Tuning a nanobody against a SUEL-type lectin domain

The target was a SUEL-type lectin domain-containing protein from Poeciliinae.

Target sequence: SSPTIRSVVACEESMAGLVCAENEPITVISATYGRSDQTTCSNGIPDDQTKNTDCAMKTNLVVQRIRRCEGQFLCPVFVSSSVFGDPCVGTYKYLEVKYICECE

Starting nanobody sequence: QVQLQESGGGSVQAGGSLRLSCVASGSTSGIYGYDWYRQAPGKQRELVAGIYKDGSTDYGDFVKGRFTISRDNAKNTVYLQMDSLKPEDTAVYYCAAPSLISRGVFAPYWGHGTQVTVSS

Co-folded model of the target and the binder:
């Protein structure tokens, strides 16, 4: 059977935490830094900063920092344009990571 | 519950070297790594280097081999060796430590920063 895909979302200037059980190392499926809908990470954020939903870093730059989580069981990732670069100035951004936990 | 204290900043001429230190105290067993960031006046804060729990490292693109991050786990200290310094390296340098604060929950801890000034 296929392992269950897990998802974590963390807003700008917060920590994303990838979490697997001991002996189930993390395998990263995808990571996107930007904004692809208007409602994620939108509480208290002005509408002008959430309406651009065509904001995504689709390059390997985001993945380099998240790649370090491969093979770990717990992995923090600080979410900030100071780490990833800013794909769209003026848009309030978030990180979404999809991953699986598997025995080796 | 983690406190970070940077030191080693100062003034140096272009082409010179500095070594920054960051000492962690408090509940250090939850630390998953250390990062160095910098922020120059009027500029966005940017990642300089990171060293992770497994010893692996990464660097910001502007570093281009000039800086080296290292650590001494017995002293709970991380270092940034900065060589071939340029005036554009002038900034406040901050130490940060992503840490486990409860089951599945992480937070960053930040130092207060140390000034590095590189004159031409």
């Amino acid at each position: 059977s296929s392992p269950t895909i897990r998802s974590v979302v963390a807003c700008e200037e917060s920590m994303a935490g990838l979490v697997c059980a001991e002996n189930e190392p993390i395998t990263v499926i995808s990571a996107t830094y930007g904004r692809s809908d208007q409602t994620t990470c939108s509480n208290g954020i002005p509408d002008d900063q959430t309406k651009n939903t065509d904001c995504a870093m689709k390059t390997n730059l985001v993945v380099q920092r998240i790649r370090r989580c491969e093979g770990q069981f717990l992995c923090p990732v600080f979410v900030s344009s100071s780490v990833f670069g800013d794909p769209c100035v003026g848009t309030y951004k978030y990180l979404e990571v999809k991953y699986i936990c598997e025995c080796e | 519950q983690v406190q970070l204290q940077e030191s080693g900043g100062g003034s140096v001429q272009a082409g010179g070297s500095l070594r920054l230190s960051c000492v962690a105290s408090g509940s250090t067993s939850g630390i998953y790594g250390y990062d160095w960031y910098r922020q120059a006046p009027g500029k966005q804060r940017e990642l300089v280097a990171g060293i992770y729990k497994d010893g692996s490292t990464d660097y910001g693109d502007f570093v281009k081999g000039r800086f080296t991050i290292s650590r001494d786990n017995a002293k709970n200290t991380v270092y940034l060796q900065m060589d071939s310094l340029k005036p554009e390296d002038t900034a406040v340098y901050y130490c940060a430590a992503p840490s486990l604060i409860s089951r599945g929950v992480f937070a960053p801890y930040w130092g207060h920063g140390t000034q590095v000034t590189v004159s031409s």

Every structure here, and every gain, loss or tie, was computed rather than measured.

The first candidate, R103P, was expected to weaken binding relative to the starting design. Neither arginine nor proline at this position in the binder's CDR3 loop kept a lasting contact with the target, so the contacts did not explain the loss. Proline may have restricted the loop's shape.

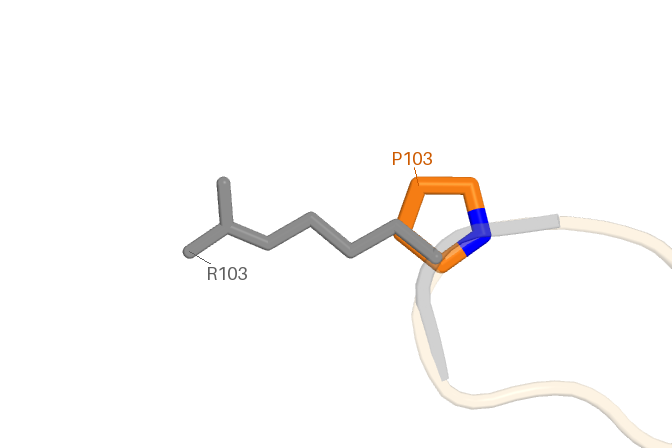
R103P, with no target residue near enough to draw, in the close-up colours of gray for the old side chain, orange for the new and blue for the target. Dashes in these pictures mark polar contacts in a single prediction; the text follows the consensus of the predictions, so the two can differ.

For F106D, also in CDR3, the prediction was strongly unfavorable. The phenylalanine had rested against the target's M15, G17, L74, C75 and P76, a largely nonpolar patch of strand residues. With aspartate, the binder could not be placed reliably, plausibly because burying a charge there is costly.

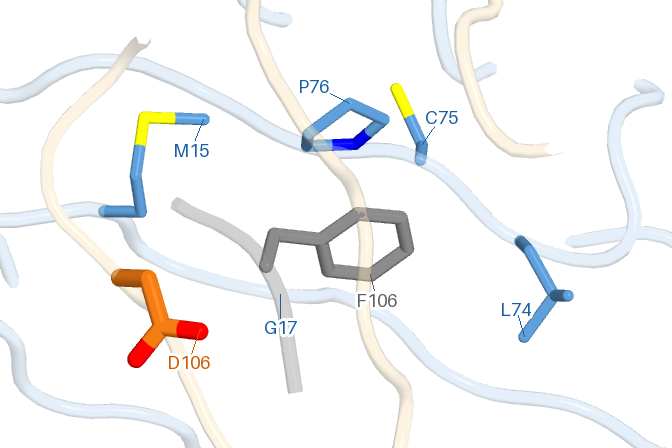
F106D overlaid on the earlier pose, with target residues M15, G17, L74, C75 and P76.

In the modelled complex, the Y32A variant bound far less favorably than the running best, still the starting design. This CDR1 tyrosine had covered the target's L74 and P76, and alanine left no dependable pose. At this stage, the interface apparently relied on the ring.

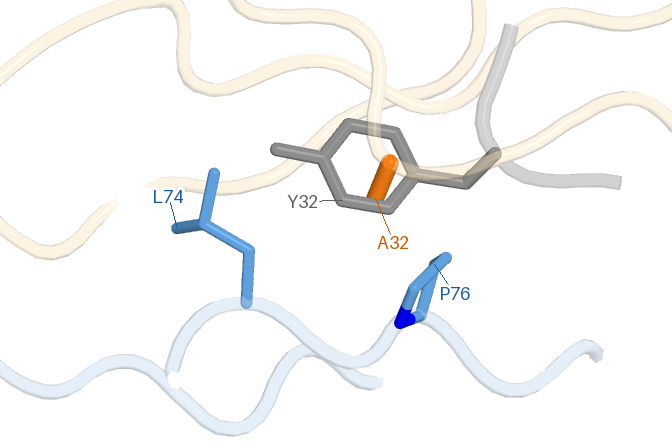
Y32A beside target residues L74 and P76.

With F106S, the binder was predicted to rank below the running best. Serine gave up the ring's packing, leaving a hydrogen bond between its backbone and that of the target's M15. The binder's L100 reached target P76, but that seemed a poor substitute.

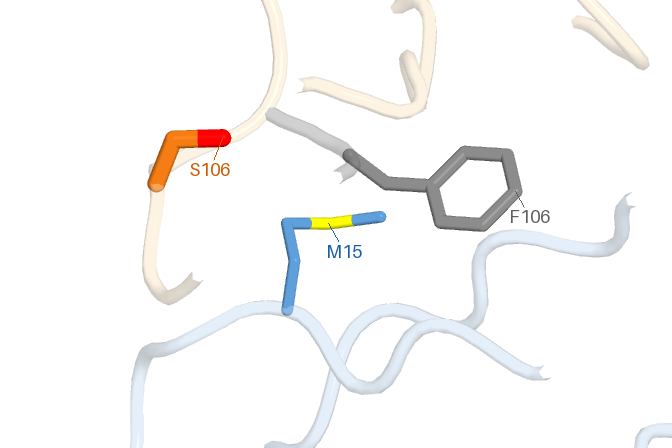
F106S and target M15, with the old binder overlaid on the new pose.

Variant G30S+Y52L showed a computed gain in affinity and became the running best. Position 30 in CDR1 had no persistent target contact before or after, while leucine at 52 in CDR2 leaned on the target's R68 as tyrosine had. Leucine may have fitted the arginine's hydrocarbon stem better, but neither mutation was tested alone.

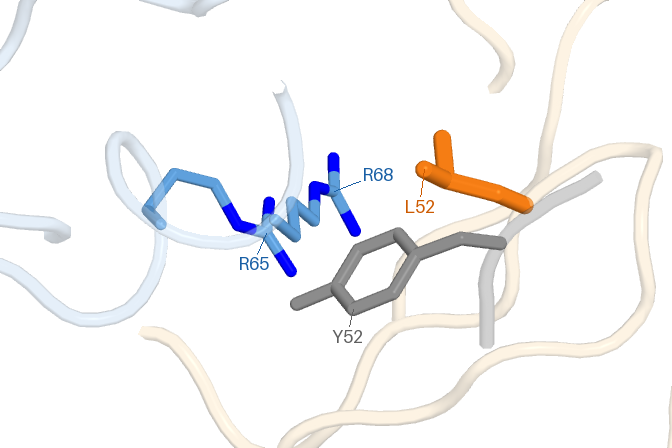
Y52L beside target residues R65 and R68.

D54F+F106L was expected to weaken binding. In CDR2, the binder's D54 lost its hydrogen bond to target Q72, which phenylalanine only brushed. Leucine at 106 merely grazed target M15. New contacts from the binder's D58 and L100 apparently did not cover these losses.

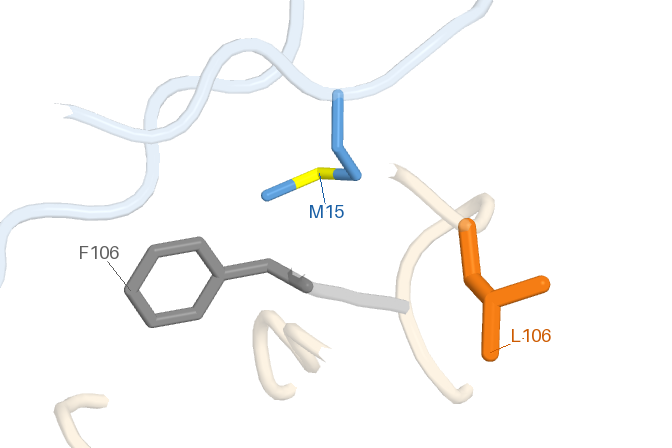
F106L and target M15, with the old binder overlaid on the new pose.

For P98I, the prediction was favorable, and the mutation was carried forward. Isoleucine in CDR3 sat against the target's P76, as proline had. Elsewhere, the binder's L100 and R103 gained contact with target L74, and its D58 settled against target R65. Removing the rigid proline may have let the loops seat more closely.

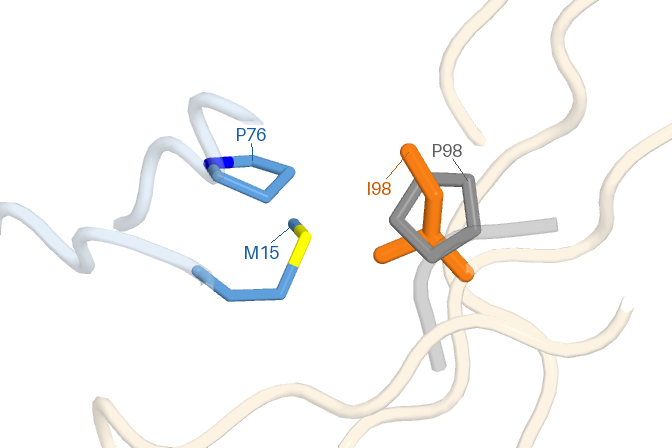
P98I beside target residues M15 and P76.

In the modelled complex, L100S bound about as favorably as the running best and was not kept. Serine dropped this CDR3 position's contact with target L74, while the binder's I98 picked up target M15. The leucine's contact therefore looked dispensable.

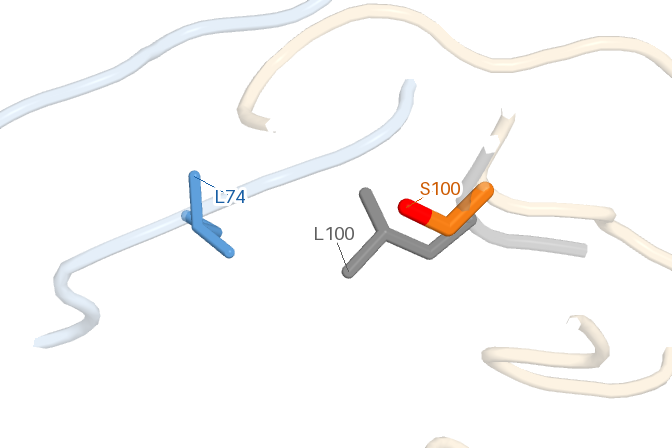
L100S beside target residue L74.

With Y32L+D58Y, the binder was predicted to rank far below the running best. Its Y32 had lain against target L74 and P76 and hydrogen-bonded to the L74 backbone, and its D58, in CDR2, had formed salt bridges with R65 and R68 on a target helix. No reliable pose remained, and losing either the ring or the charge could have been responsible.

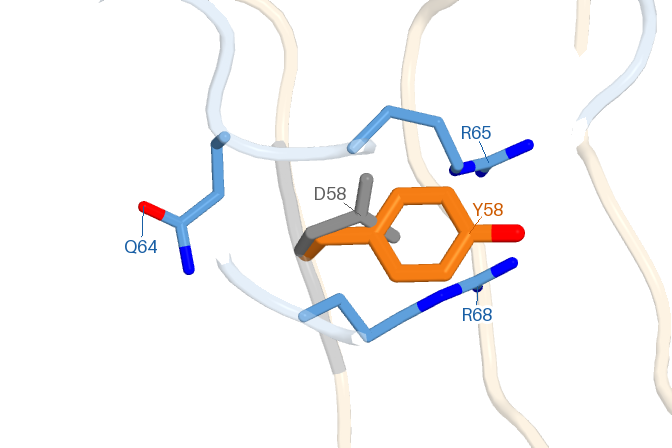
D58Y overlaid on the earlier pose, with target residues Q64, R65 and R68.

Variant I98V+F106V showed a large computed loss in affinity. Both valines touched the target's M15 and P76, but position 106 no longer reached G17 or C75. Valine was probably too short to span that patch, although the mutation at 98 may have contributed.

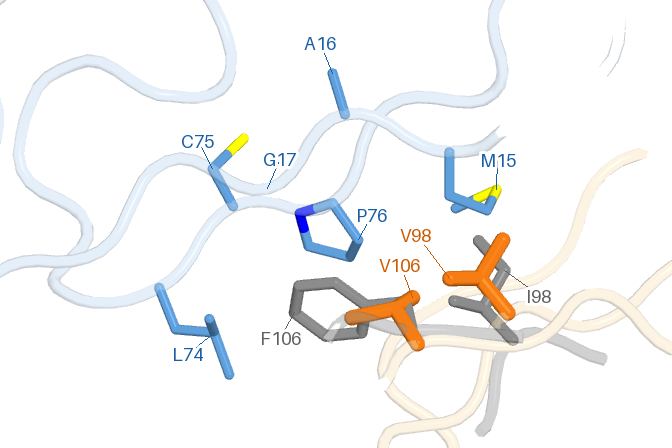
I98V+F106V among target residues M15, A16, G17, L74, C75 and P76.

P108G was expected to leave binding about as it was, and the running best stood. The CDR3 proline had pressed against target M15, which glycine hardly reached. The binder's I98 gained contact with that methionine, perhaps making up the difference.

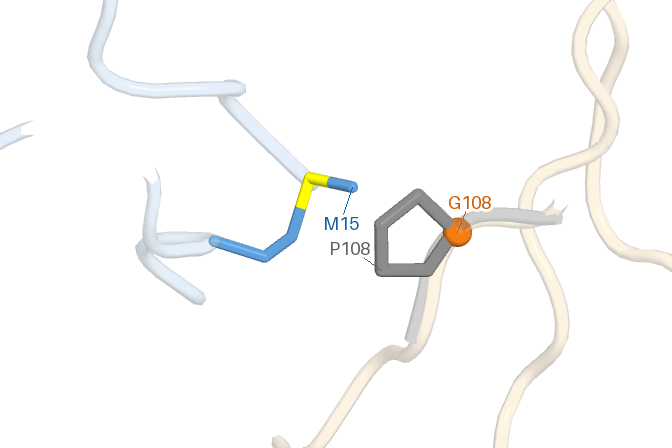
P108G beside target residue M15.

For Y32P+G50E, the prediction was strongly unfavorable. Proline removed the tyrosine's packing and its hydrogen bond to target L74, and no trustworthy pose emerged. The binder's G50, in CDR2, had skimmed target R65 and R68, where glutamate would suit the charge but might lack room. The two effects could not be separated.

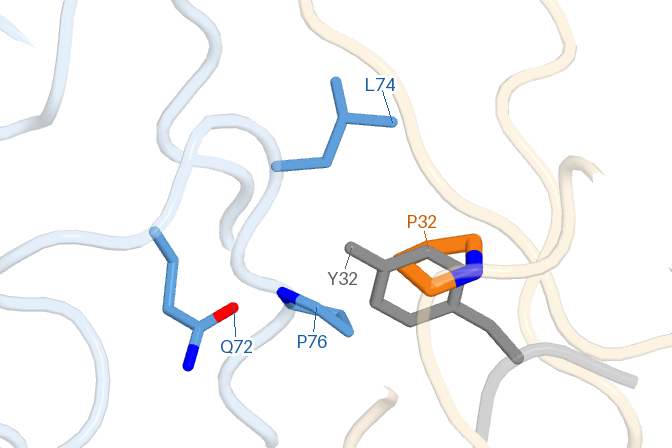
Y32P beside target residues Q72, L74 and P76.

In the modelled complex, Y32F+K53R bound about as favorably as the running best and was set aside. Phenylalanine stayed against target L74 and P76 without the hydrogen bond, suggesting that the ring mattered more than the hydroxyl. Neither lysine nor arginine at CDR2 position 53 engaged the target consistently.

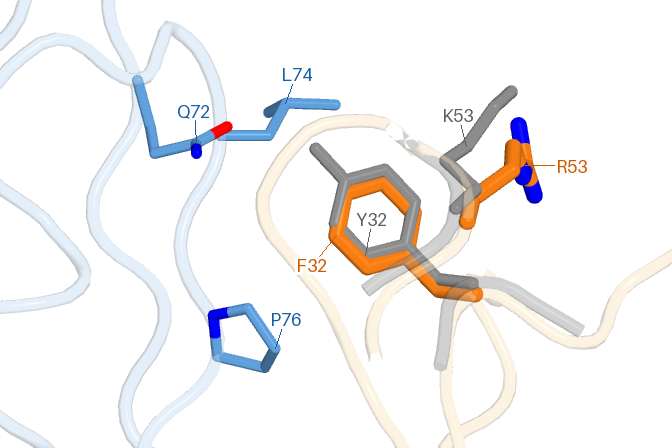
Y32F+K53R with target residues Q72, L74 and P76.

With G104Q+A107F, the binder was predicted to rank alongside the running best, which stayed in place. In CDR3, glutamine made firmer contact with target V19, while phenylalanine only brushed target M15, as alanine had. The binder's L100 and R103 let go of target L74, so gains and losses may have cancelled.

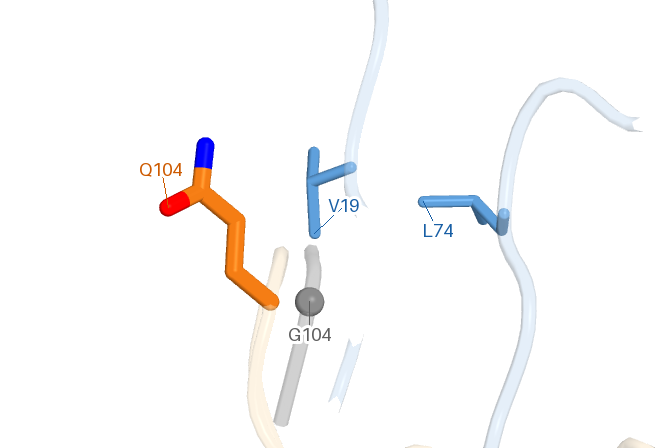
G104Q beside target residues V19 and L74.

Variant F106H showed a computed loss in affinity. Histidine kept only a glancing contact with target M15, and the binder's Y32 lost its hold on target L74. A flat ring alone seemed insufficient, with the patch favoring the larger, less polar phenylalanine.

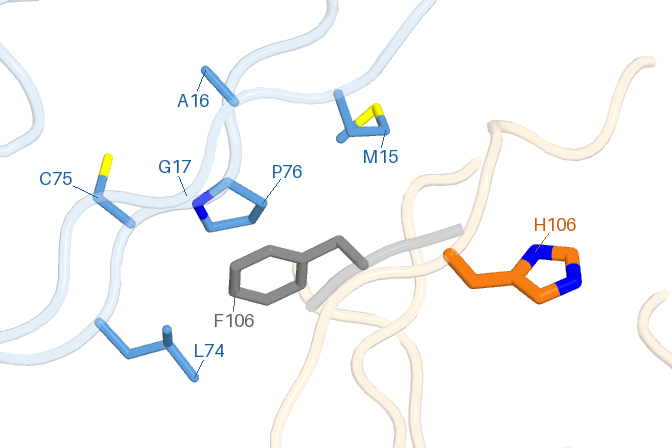
F106H among target residues M15, A16, G17, L74, C75 and P76.

S56V+P108L was expected to improve binding and became the running best. In CDR2, valine traded serine's hydrogen bond with target Q72 for packing against R68. Leucine at 108 kept target M15 and added F78, and the binder's F106 regained target L74. Broader nonpolar contact was a plausible cause, though neither mutation could be credited alone.

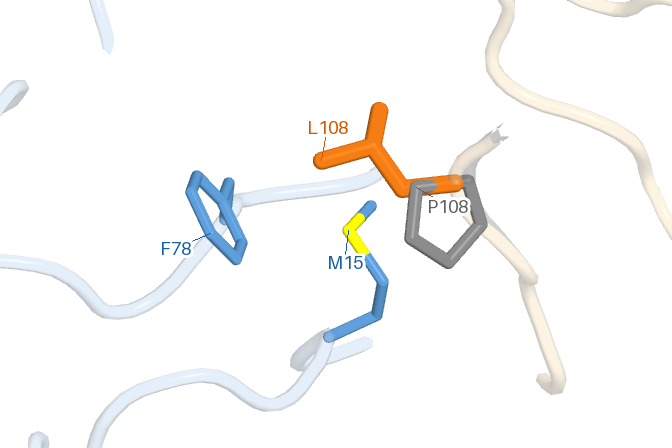
P108L beside target residues M15 and F78.

For Y32A+I98E, the prediction was roughly neutral, and the pair was not kept. Alanine held target P76 but lost L74. Glutamate preserved isoleucine's contacts with target M15 and P76 and added a salt bridge to R68, which also paired with the binder's D35. These charge pairs may have offset the ring loss that was so costly earlier, though the mutations adopted in between could also have helped.

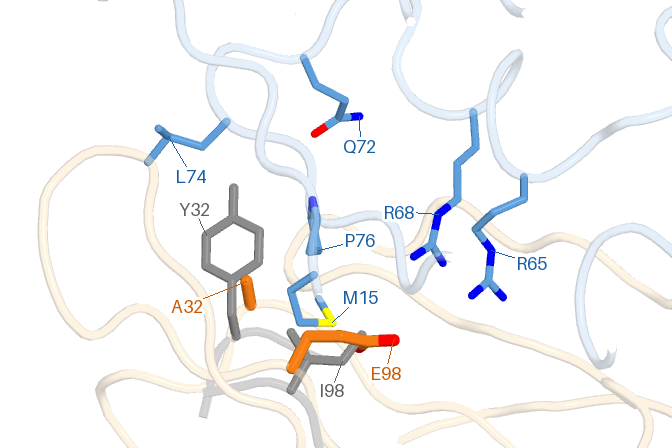
Y32A+I98E among target residues M15, R65, R68, Q72, L74 and P76.

In the modelled complex, L108Q bound about as favorably as the running best, so leucine stayed. Glutamine lay against the same target residues, M15 and F78, suggesting that this position did not require a strictly nonpolar side chain.

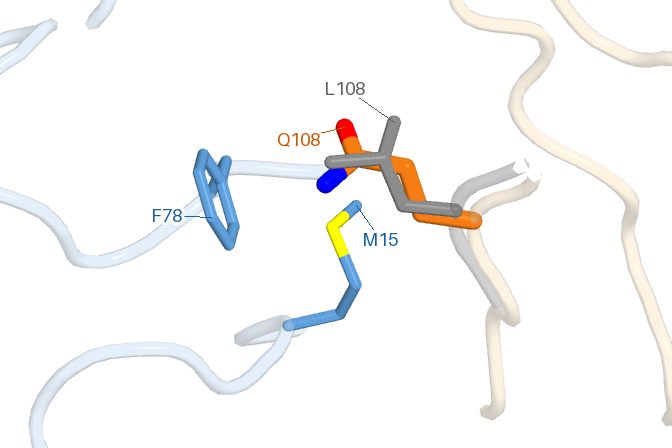
L108Q beside target residues M15 and F78.

With D54A, the binder was predicted to rank level with the running best, and aspartate was retained. Alanine gave up the hydrogen bond to target Q72 at no evident cost. That hinted that the earlier D54F+F106L loss came from something other than this bond.

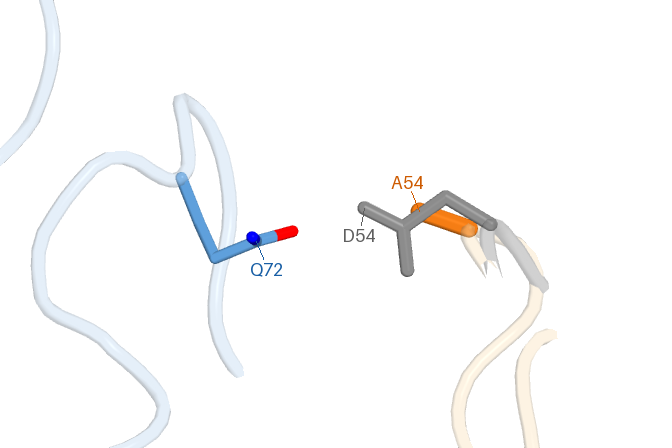
D54A beside target residue Q72.

The best design overall carried G30S+Y52L+S56V+P98I+P108L. It was predicted to bind far better than the starting design, and its interface was modelled with confidence.

Final sequence: QVQLQESGGGSVQAGGSLRLSCVASGSTSSIYGYDWYRQAPGKQRELVAGILKDGVTDYGDFVKGRFTISRDNAKNTVYLQMDSLKPEDTAVYYCAAISLISRGVFALYWGHGTQVTVSS

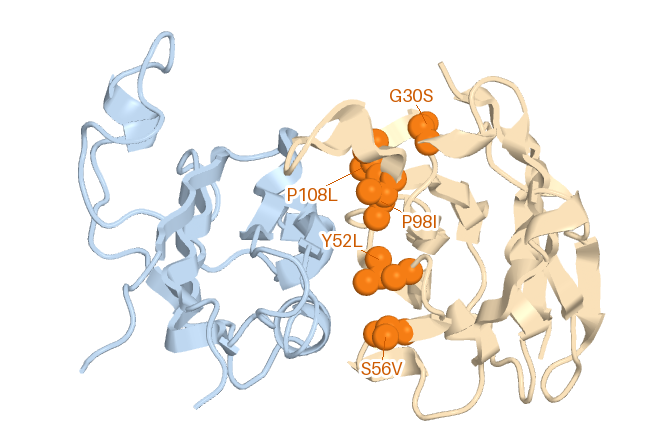
The final complex, with the target in pale blue, the binder in pale orange and the mutated side chains as orange spheres.

The predictions favored a binder that covered the target's nonpolar patch around M15, L74 and P76. Phenylalanine at binder position 106 was the clearest preference, since every candidate that replaced it fared worse. An aromatic ring at 32 was the safest choice, and its removal was tolerated only alongside I98E in an already improved design. Isoleucine beat proline at 98, while leucine or glutamine at 108 extended the coverage to target F78.

At the target's R65 and R68, the favored designs combined salt bridges from the binder's acidic D35 and D58 with nonpolar packing from L52 and V56. The framework residues Y37, Q44, R45, L47 and W110 also touched the target but were never varied. Binder positions 54, 100 and 108 tolerated smaller side chains. The predictions argued against small, aliphatic, polar or charged residues at 106, proline at 103, and removing the ring at 32 without compensation elsewhere.